# Designing a nanobody against serine-protein kinase RsbW

The target is serine-protein kinase RsbW: MNDFLSLSFPRKKDYIPVARLTTSYLASLKNLDLDTIEDLRMIVTEACNLSYFLQEDQGDISLKISLGKEEITFAISCPYPEKIKEDDGSLMSESIIRSLADDLDYRDSTMLIFKSIYTDQ

The starting nanobody, numbered sequentially along its chain, is: QVQLVESGGGLVQAGGSLRLSCAASGAPDLLEYMTWFRQAPGKEREFVAAVFLDVFLTTYLPSVKGRFTISRDNAKNTVYLQMSSLKPEDTAVYYCGGVAQPGDYTVPYKVYWGQGTQVTVSS

Predicted structure:
Amino acid sequence: MNDFLSLSFPRKKDYIPVARLTTSYLASLKNLDLDTIEDLRMIVTEACNLSYFLQEDQGDISLKISLGKEEITFAISCPYPEKIKEDDGSLMSESIIRSLADDLDYRDSTMLIFKSIYTDQ
Amino acid sequence: QVQLVESGGGLVQAGGSLRLSCAASGAPDLLEYMTWFRQAPGKEREFVAAVFLDVFLTTYLPSVKGRFTISRDNAKNTVYLQMSSLKPEDTAVYYCGGVAQPGDYTVPYKVYWGQGTQVTVSS
């Protein structure tokens, strides 16, 4: 089942908990275990942090969470991914995401994060 | 200026245990979360574990889940890493990190690092 939910919110840290709560709810629909849900909550938190600091202070944050059969994908605004190397906090956030997720790509002004939710049959 | 001081590293045999401590001083109330990273010779720093100070959220590098436990003592502004079932592959300098968000995203993150504590796991 390929479901998705899109969020748009201001560049304020007050809205990061909404992204976490939404992620937790969507993960519960897939009956994921607690450890995986905590990893996903950390991933979306650090993705929001990167989107806030890496990208010019313009407009709202756009976050799309997609639920596939065997993966969860986060897509979040990131028009200037090259700025990650310029900041220790951004490097820390990216390192945390790469440690917890299966893949992290940047394309089309978007940060794409992939996390497998099933093992091979 | 936030200072982070690690302690508790040392030499231990495989299968053994160590408890690392990271004490925060200065302005620790600004920290959103504290973390442990590690760096083995010739490798990049690698995330190990994190704990948020305001919410109940902890997370771990997959290869240490079930062996390492991160915890906090807010009265002492201290974070611990309890390491069990240690393997030679866990040999590294362990760094405590702290991330402060000033609440205004027009101001960059502040990241604070300790000096590191050596953990050596022998066969």
């Amino acid at each position: 089942m390929n479901d998705f939910l899109s969020l748009s919110f201001p560049r304020k840290k007050d809205y990061i908990p909404v992204a976490r709560l939404t992620t937790s709810y969507l993960a519960s629909l897939k009956n994921l275990d607690l450890d995986t849900i905590e990893d996903l909550r950390m991933i979306v938190t650090e993705a929001c942090n990167l989107s806030y600091f890496l990208q010019e202070d313009q407009g709202d944050i756009s976050l799309k969470i997609s639920l596939g059969k065997e993966e969860i994908t986060f897509a979040i605004s990131c028009p200037y991914p090259e700025k990650i190397k310029e900041d220790d906090g951004s490097l820390m956030s990216e390192s945390i995401i790469r440690s917890l997720a299966d893949d992290l790509d940047y394309r089309d002004s978007t940060m794409l994060i992939f996390k497998s939710i099933y093992t091979d049959q | 200026q936030v200072q982070l001081v690690e302690s508790g590293g040392g030499l231990v045999q495989a299968g053994g245990s160590l408890r690392l401590s990271c004490a925060a001083s200065g302005a620790p109330d600004l920290l959103e979360y504290m973390t442990w990273f590690r760096q083995a010779p010739g490798k990049e720093r690698e995330f190990v574990a994190a704990v948020f100070l305001d919410v109940f959220l902890t997370t771990y590098l997959p290869s240490v889940k079930g062996r390492f436990t991160i915890s906090r003592d807010n009265a002492k502004n201290t974070v611990y890493l309890q390491m069990s079932s240690l393997k030679p592959e866990d040999t590294a300098v362990y760094y405590c990190g702290g991330v402060a968000q000033p609440g205004d995203y027009t101001v960059p993150y502040k990241v604070y690092w300790g000096q590191g504590t050596q953990v050596t796991v022998s066969s």

All structures and binding outcomes here are computed predictions, and none comes from an experiment.

## CDR3 and its neighbouring loops

Round 1 makes the replacement P108K in the binder's CDR3, and it is predicted to be binding-neutral. The proline only grazes target F53 and D87, whereas the lysine rests against F53. This closer contact brings no clear benefit, so the starting sequence remains the working design.

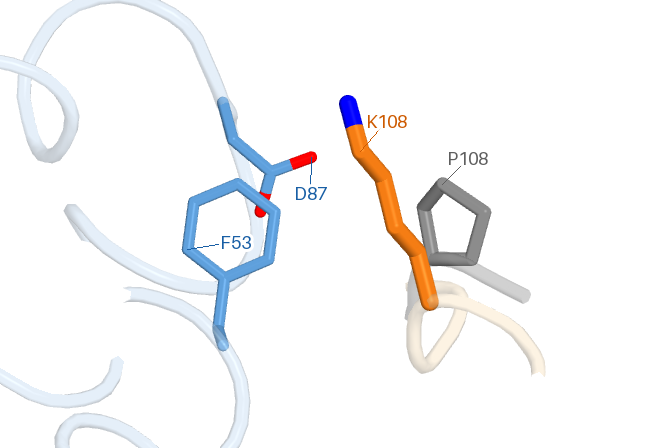
P108K beside target F53 and D87, with the old side chain gray, the new one orange and target residues blue. Throughout, dashed lines are the polar contacts of just the one model drawn; only those that persist from model to model count as bonds in the text.

Round 2 pairs Y33T in CDR1 with Y105F in CDR3, and predicted affinity falls sharply. Binder Y33 hydrogen-bonds to target E46 and packs against E46, M92 and I96, while threonine keeps no lasting contact. F105 extends its position's reach from target K13 to R11, K12 and Y52 as well. The emptied space at position 33 is the likelier cause, though neither replacement is tested alone. Both are dropped.

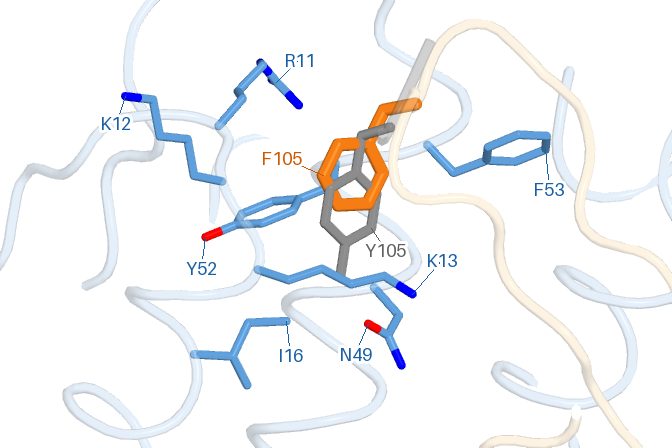
Y105F among target R11, K12, K13 and Y52.

Round 3 brings F52H and T59K into CDR2, with a computed effect that is strongly unfavorable for binding. In the working design, F52 lies against target M42 and T45, and T59 also touches M42. The variant cannot be placed reliably on the target, so there are no new contacts to explain the result. The pair is discarded.

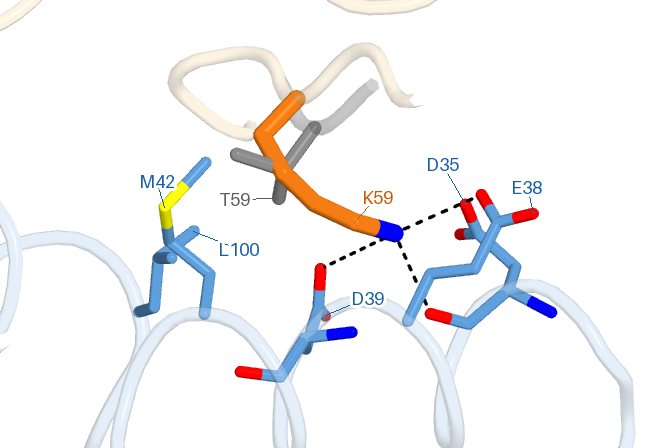
T59K near target D35, E38, D39, M42 and L100.

Round 4 evaluates Y33R with P108Q, and the prediction is unfavorable. The arginine forms a salt bridge with target E46 but gives up M92 and I96, and binder T35 also loses M92. Q108 merely brushes target F53. A charge pair may be a poor exchange for hydrophobic packing here. The working design stays unchanged.

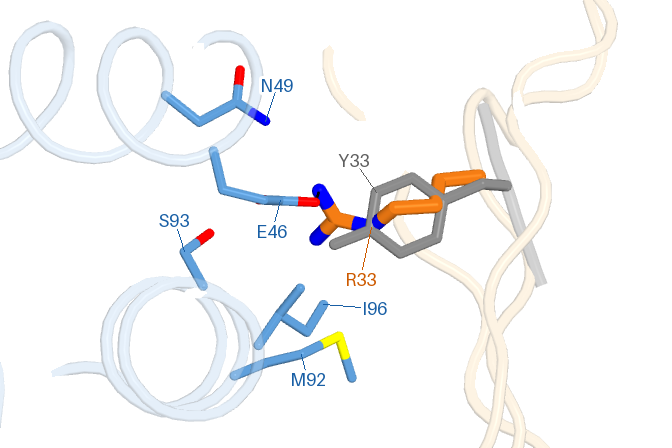
Y33R beside target E46, M92 and I96.

## CDR2 and the surface around target R41 and M42

In round 5, the binder carrying F52L and V55D is predicted to outperform the working design. L52 keeps the phenylalanine's contacts with target M42 and T45 and adds R20. V55 has no stable partner, but D55 forms salt bridges with target R20 and R41. Placing a carboxylate by these arginines plausibly drives the gain, although the leucine may contribute. Both replacements enter the working design.

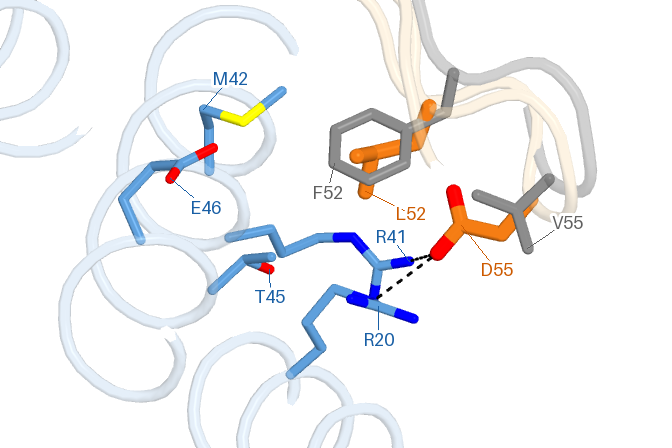
F52L and V55D with target R20, R41, M42 and T45.

Round 6 combines L57W in CDR2 with V99W in CDR3, and the pair is expected to hinder binding. W57 keeps target E38 and R41 but trades M42 for L34. W99 adds target G89 and S93 to the valine's contact with M92. Meanwhile, binder D55 loses its salt bridge to target R20, suggesting that the extra bulk disturbs the existing fit. Neither is kept.

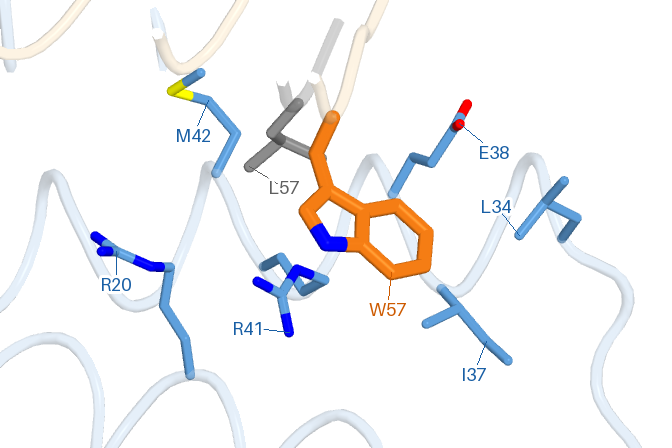
L57W near target R20, L34, E38, R41 and M42.

Round 7 tries T59F alone, which is modelled as a strongly affinity-reducing change. The threonine sits against target M42 and L100, while the ring leaves L100 and meets E38, D39 and M42. Elsewhere, binder Y33, F47 and L52 lose packing with target E46, L100 and R20, respectively. Together with round 3, this suggests that position 59 has little room for a large side chain. T59 stays.

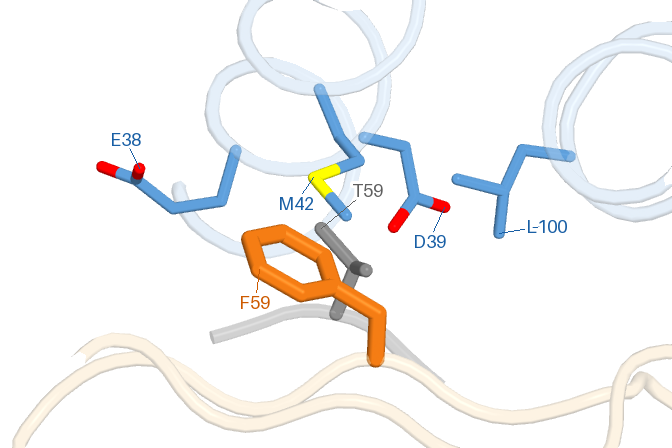
T59F beside target E38, D39, M42 and L100.

## Polar and packing contacts of CDR3 and CDR2

Round 8 places Y105W and V111N in CDR3, with a predicted effect that is unfavorable for binding. In the current working design, Y105 lies along target R11, K12, K13 and Y52 and hydrogen-bonds to the K13 backbone. Tryptophan retains only R11 and Y52. N111 gains a hydrogen bond to the backbone of target G89 but loses the valine's contact with M92. Either loss could matter, and both replacements are dropped.

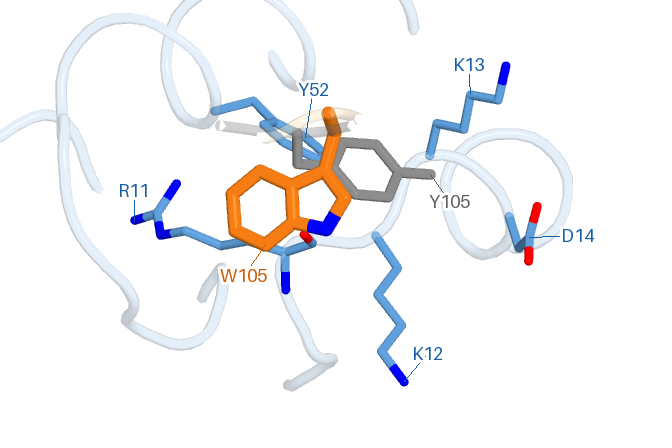
Y105W beside target R11, K12, K13 and Y52.

Round 9 tests D55Q in CDR2, and the computed verdict is unfavorable. Glutamine still reaches target R20 and R41, but through hydrogen bonds instead of salt bridges. Because the partners are the same and no other residue is replaced, this is good evidence that the negative charge itself matters. D55 is retained.

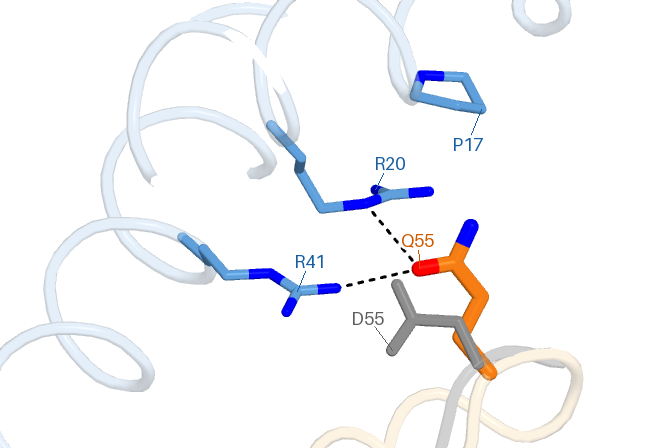
D55Q with target P17, R20 and R41.

In round 10, the binder carrying P108T matches the working design in predicted binding. The proline now rests on target F53, while threonine only skims F53 and D87. As in round 1, the closeness of this contact seems to matter little. The proline stays.

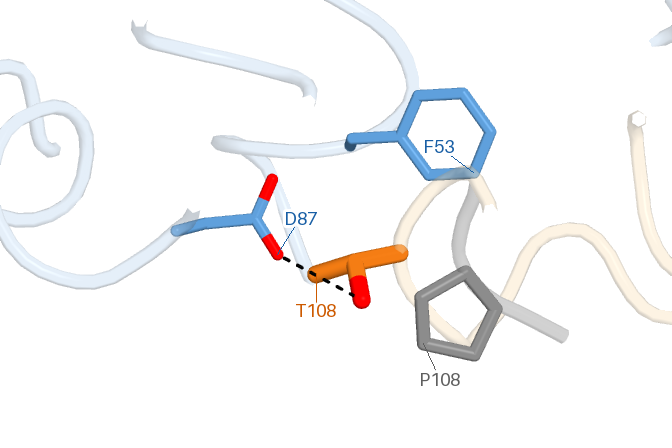
P108T near target F53 and D87.

## CDR1 and target E46

Round 11 introduces Y33M, which is predicted to help binding. Methionine gives up the tyrosine's hydrogen bond to target E46 and its contact with M92, yet still packs against E46 and I96. Binder Y109 gains target F53, while Y105 loses packing with target K12 and K13.

The contacts alone do not explain the gain. One reading that also fits the threonine and arginine variants is that position 33 needs a largely nonpolar side chain reaching target I96, and flexible methionine fits more easily than a ring. M33 joins the working design.

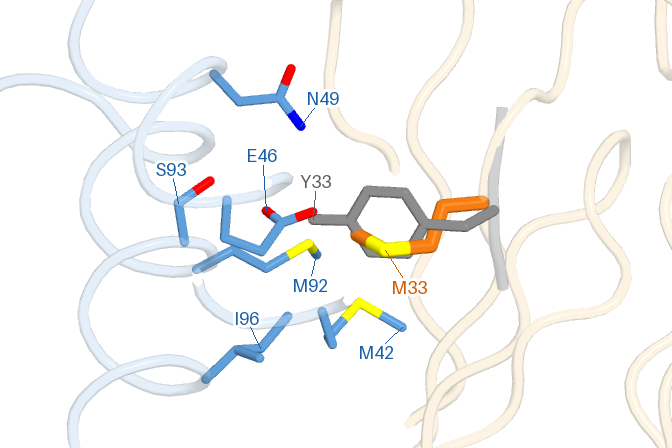
Y33M among target E46, M92 and I96.

## CDR3 around target F53 and M92

Round 12 pairs F56D in CDR2 with Y109L in CDR3, a change computed to be affinity-neutral. Neither residue at binder position 56 holds a lasting contact. L109 keeps the tyrosine's contact with target F53 and adds N49, so an aromatic ring appears dispensable there. The pair is not carried forward.

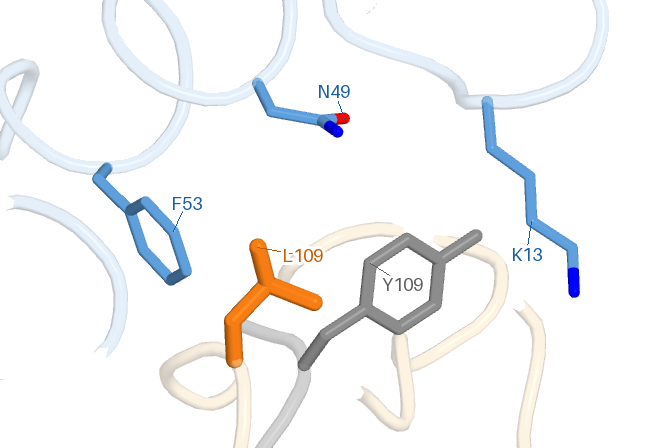
Y109L with target K13, N49 and F53.

Round 13 makes V107P in CDR3, with an expected effect that is neutral for binding. The valine has no consistent partner, while proline settles against target Y52 and F53. Extra contact with this aromatic patch again yields no clear advantage, and V107 stays.

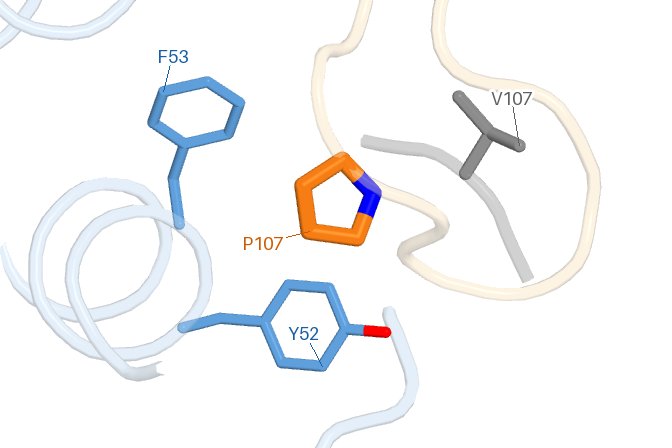
V107P beside target Y52 and F53.

Round 14 assesses L52V with Y109R, and the prediction is neutral. The shorter V52 keeps target M42 but loses R20 and T45. R109 leaves target F53 for a salt bridge with E46, a hydrogen bond to S93 and packing against N49, while binder M33 loses E46. Gains and losses may cancel, or each may be unimportant. The working design is unchanged.

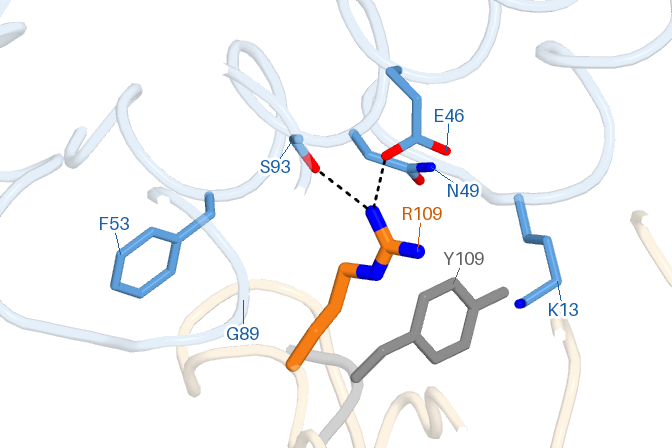
Y109R among target E46, N49, F53 and S93.

In round 15, the binder carrying G97V and V111Y in CDR3 is predicted to underperform the working design. V97 presses against target M92, which the glycine hardly reaches. Y111 keeps target G89 and M92 and adds a hydrogen bond to the G89 backbone. However, binder M33 loses target I96, so crowding around M92 may displace more useful packing. Both replacements are discarded.

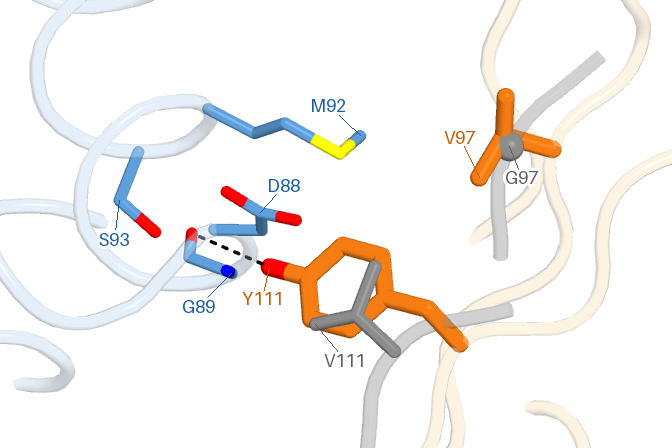
G97V and V111Y near target D88, G89, M92 and S93.

## CDR2 and target E38

Round 16 makes L57T and T58K in CDR2, which together are expected to help binding. The leucine packs against target E38, R41 and M42, whereas T57 keeps E38 and hydrogen-bonds to R41. Position 58 goes from a glancing touch on target E38 to a backbone hydrogen bond with it, so the lysine's charge is not evidently responsible.

Binder D54 also gains a salt bridge with target R20, and binder A50 and Q101 meet target M42 and K13, respectively. The loop may be seating more snugly, though the credit cannot be divided between the replacements. Both are kept.

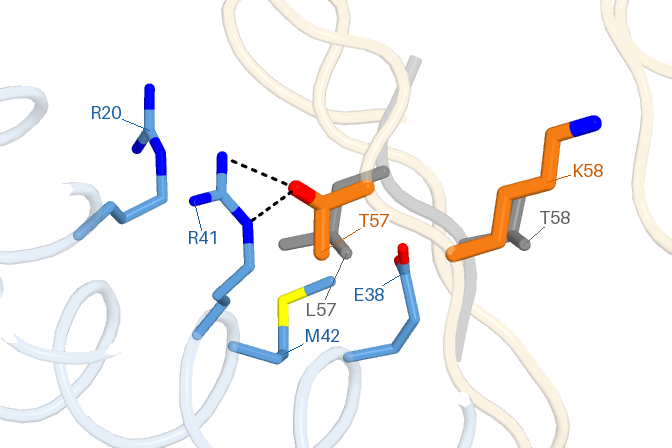
L57T and T58K with target R20, E38, R41 and M42.

## The interface as a whole

The best design overall carries Y33M, F52L, V55D, L57T and T58K. It is predicted to bind far better than the start, and its interface is modelled with confidence.

Its sequence is: QVQLVESGGGLVQAGGSLRLSCAASGAPDLLEMMTWFRQAPGKEREFVAAVLLDDFTKTYLPSVKGRFTISRDNAKNTVYLQMSSLKPEDTAVYYCGGVAQPGDYTVPYKVYWGQGTQVTVSS

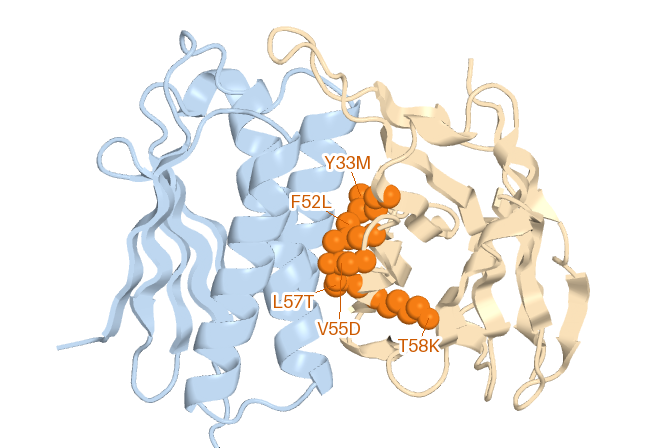
The final complex, with the target pale blue, the binder pale orange and side chains that differ from the start as orange spheres.

The predictions favor a binder that complements the target's charges and covers its hydrophobic helical surface. In CDR2, they favor an acidic residue at position 55 facing target R20 and R41, supported by binder D54. Around it, the preferred combination has leucine at 52 against target M42 and T45, small threonines at 57 and 59, and lysine at 58. Framework K65 pairs with target D39.

At binder position 33, the predictions favor methionine, a flexible nonpolar side chain that reaches target I96. Binder F37, V99, V111 and W113 cover target M92, and F47 covers I96, S99 and L100, although the framework positions are untested. Binder Y105 spans target R11 to K13 and Y52, while positions 107 to 109 appear tolerant of the replacements tried.

The predictions argue against removing the charge at 55, enlarging 59, or putting a short or charged residue at 33. Less certainly, because the evidence comes from paired replacements, they also disfavor tryptophan at 57 and added bulk around target M92. A new contact is worth little in these models if it comes at the expense of existing packing or salt bridges.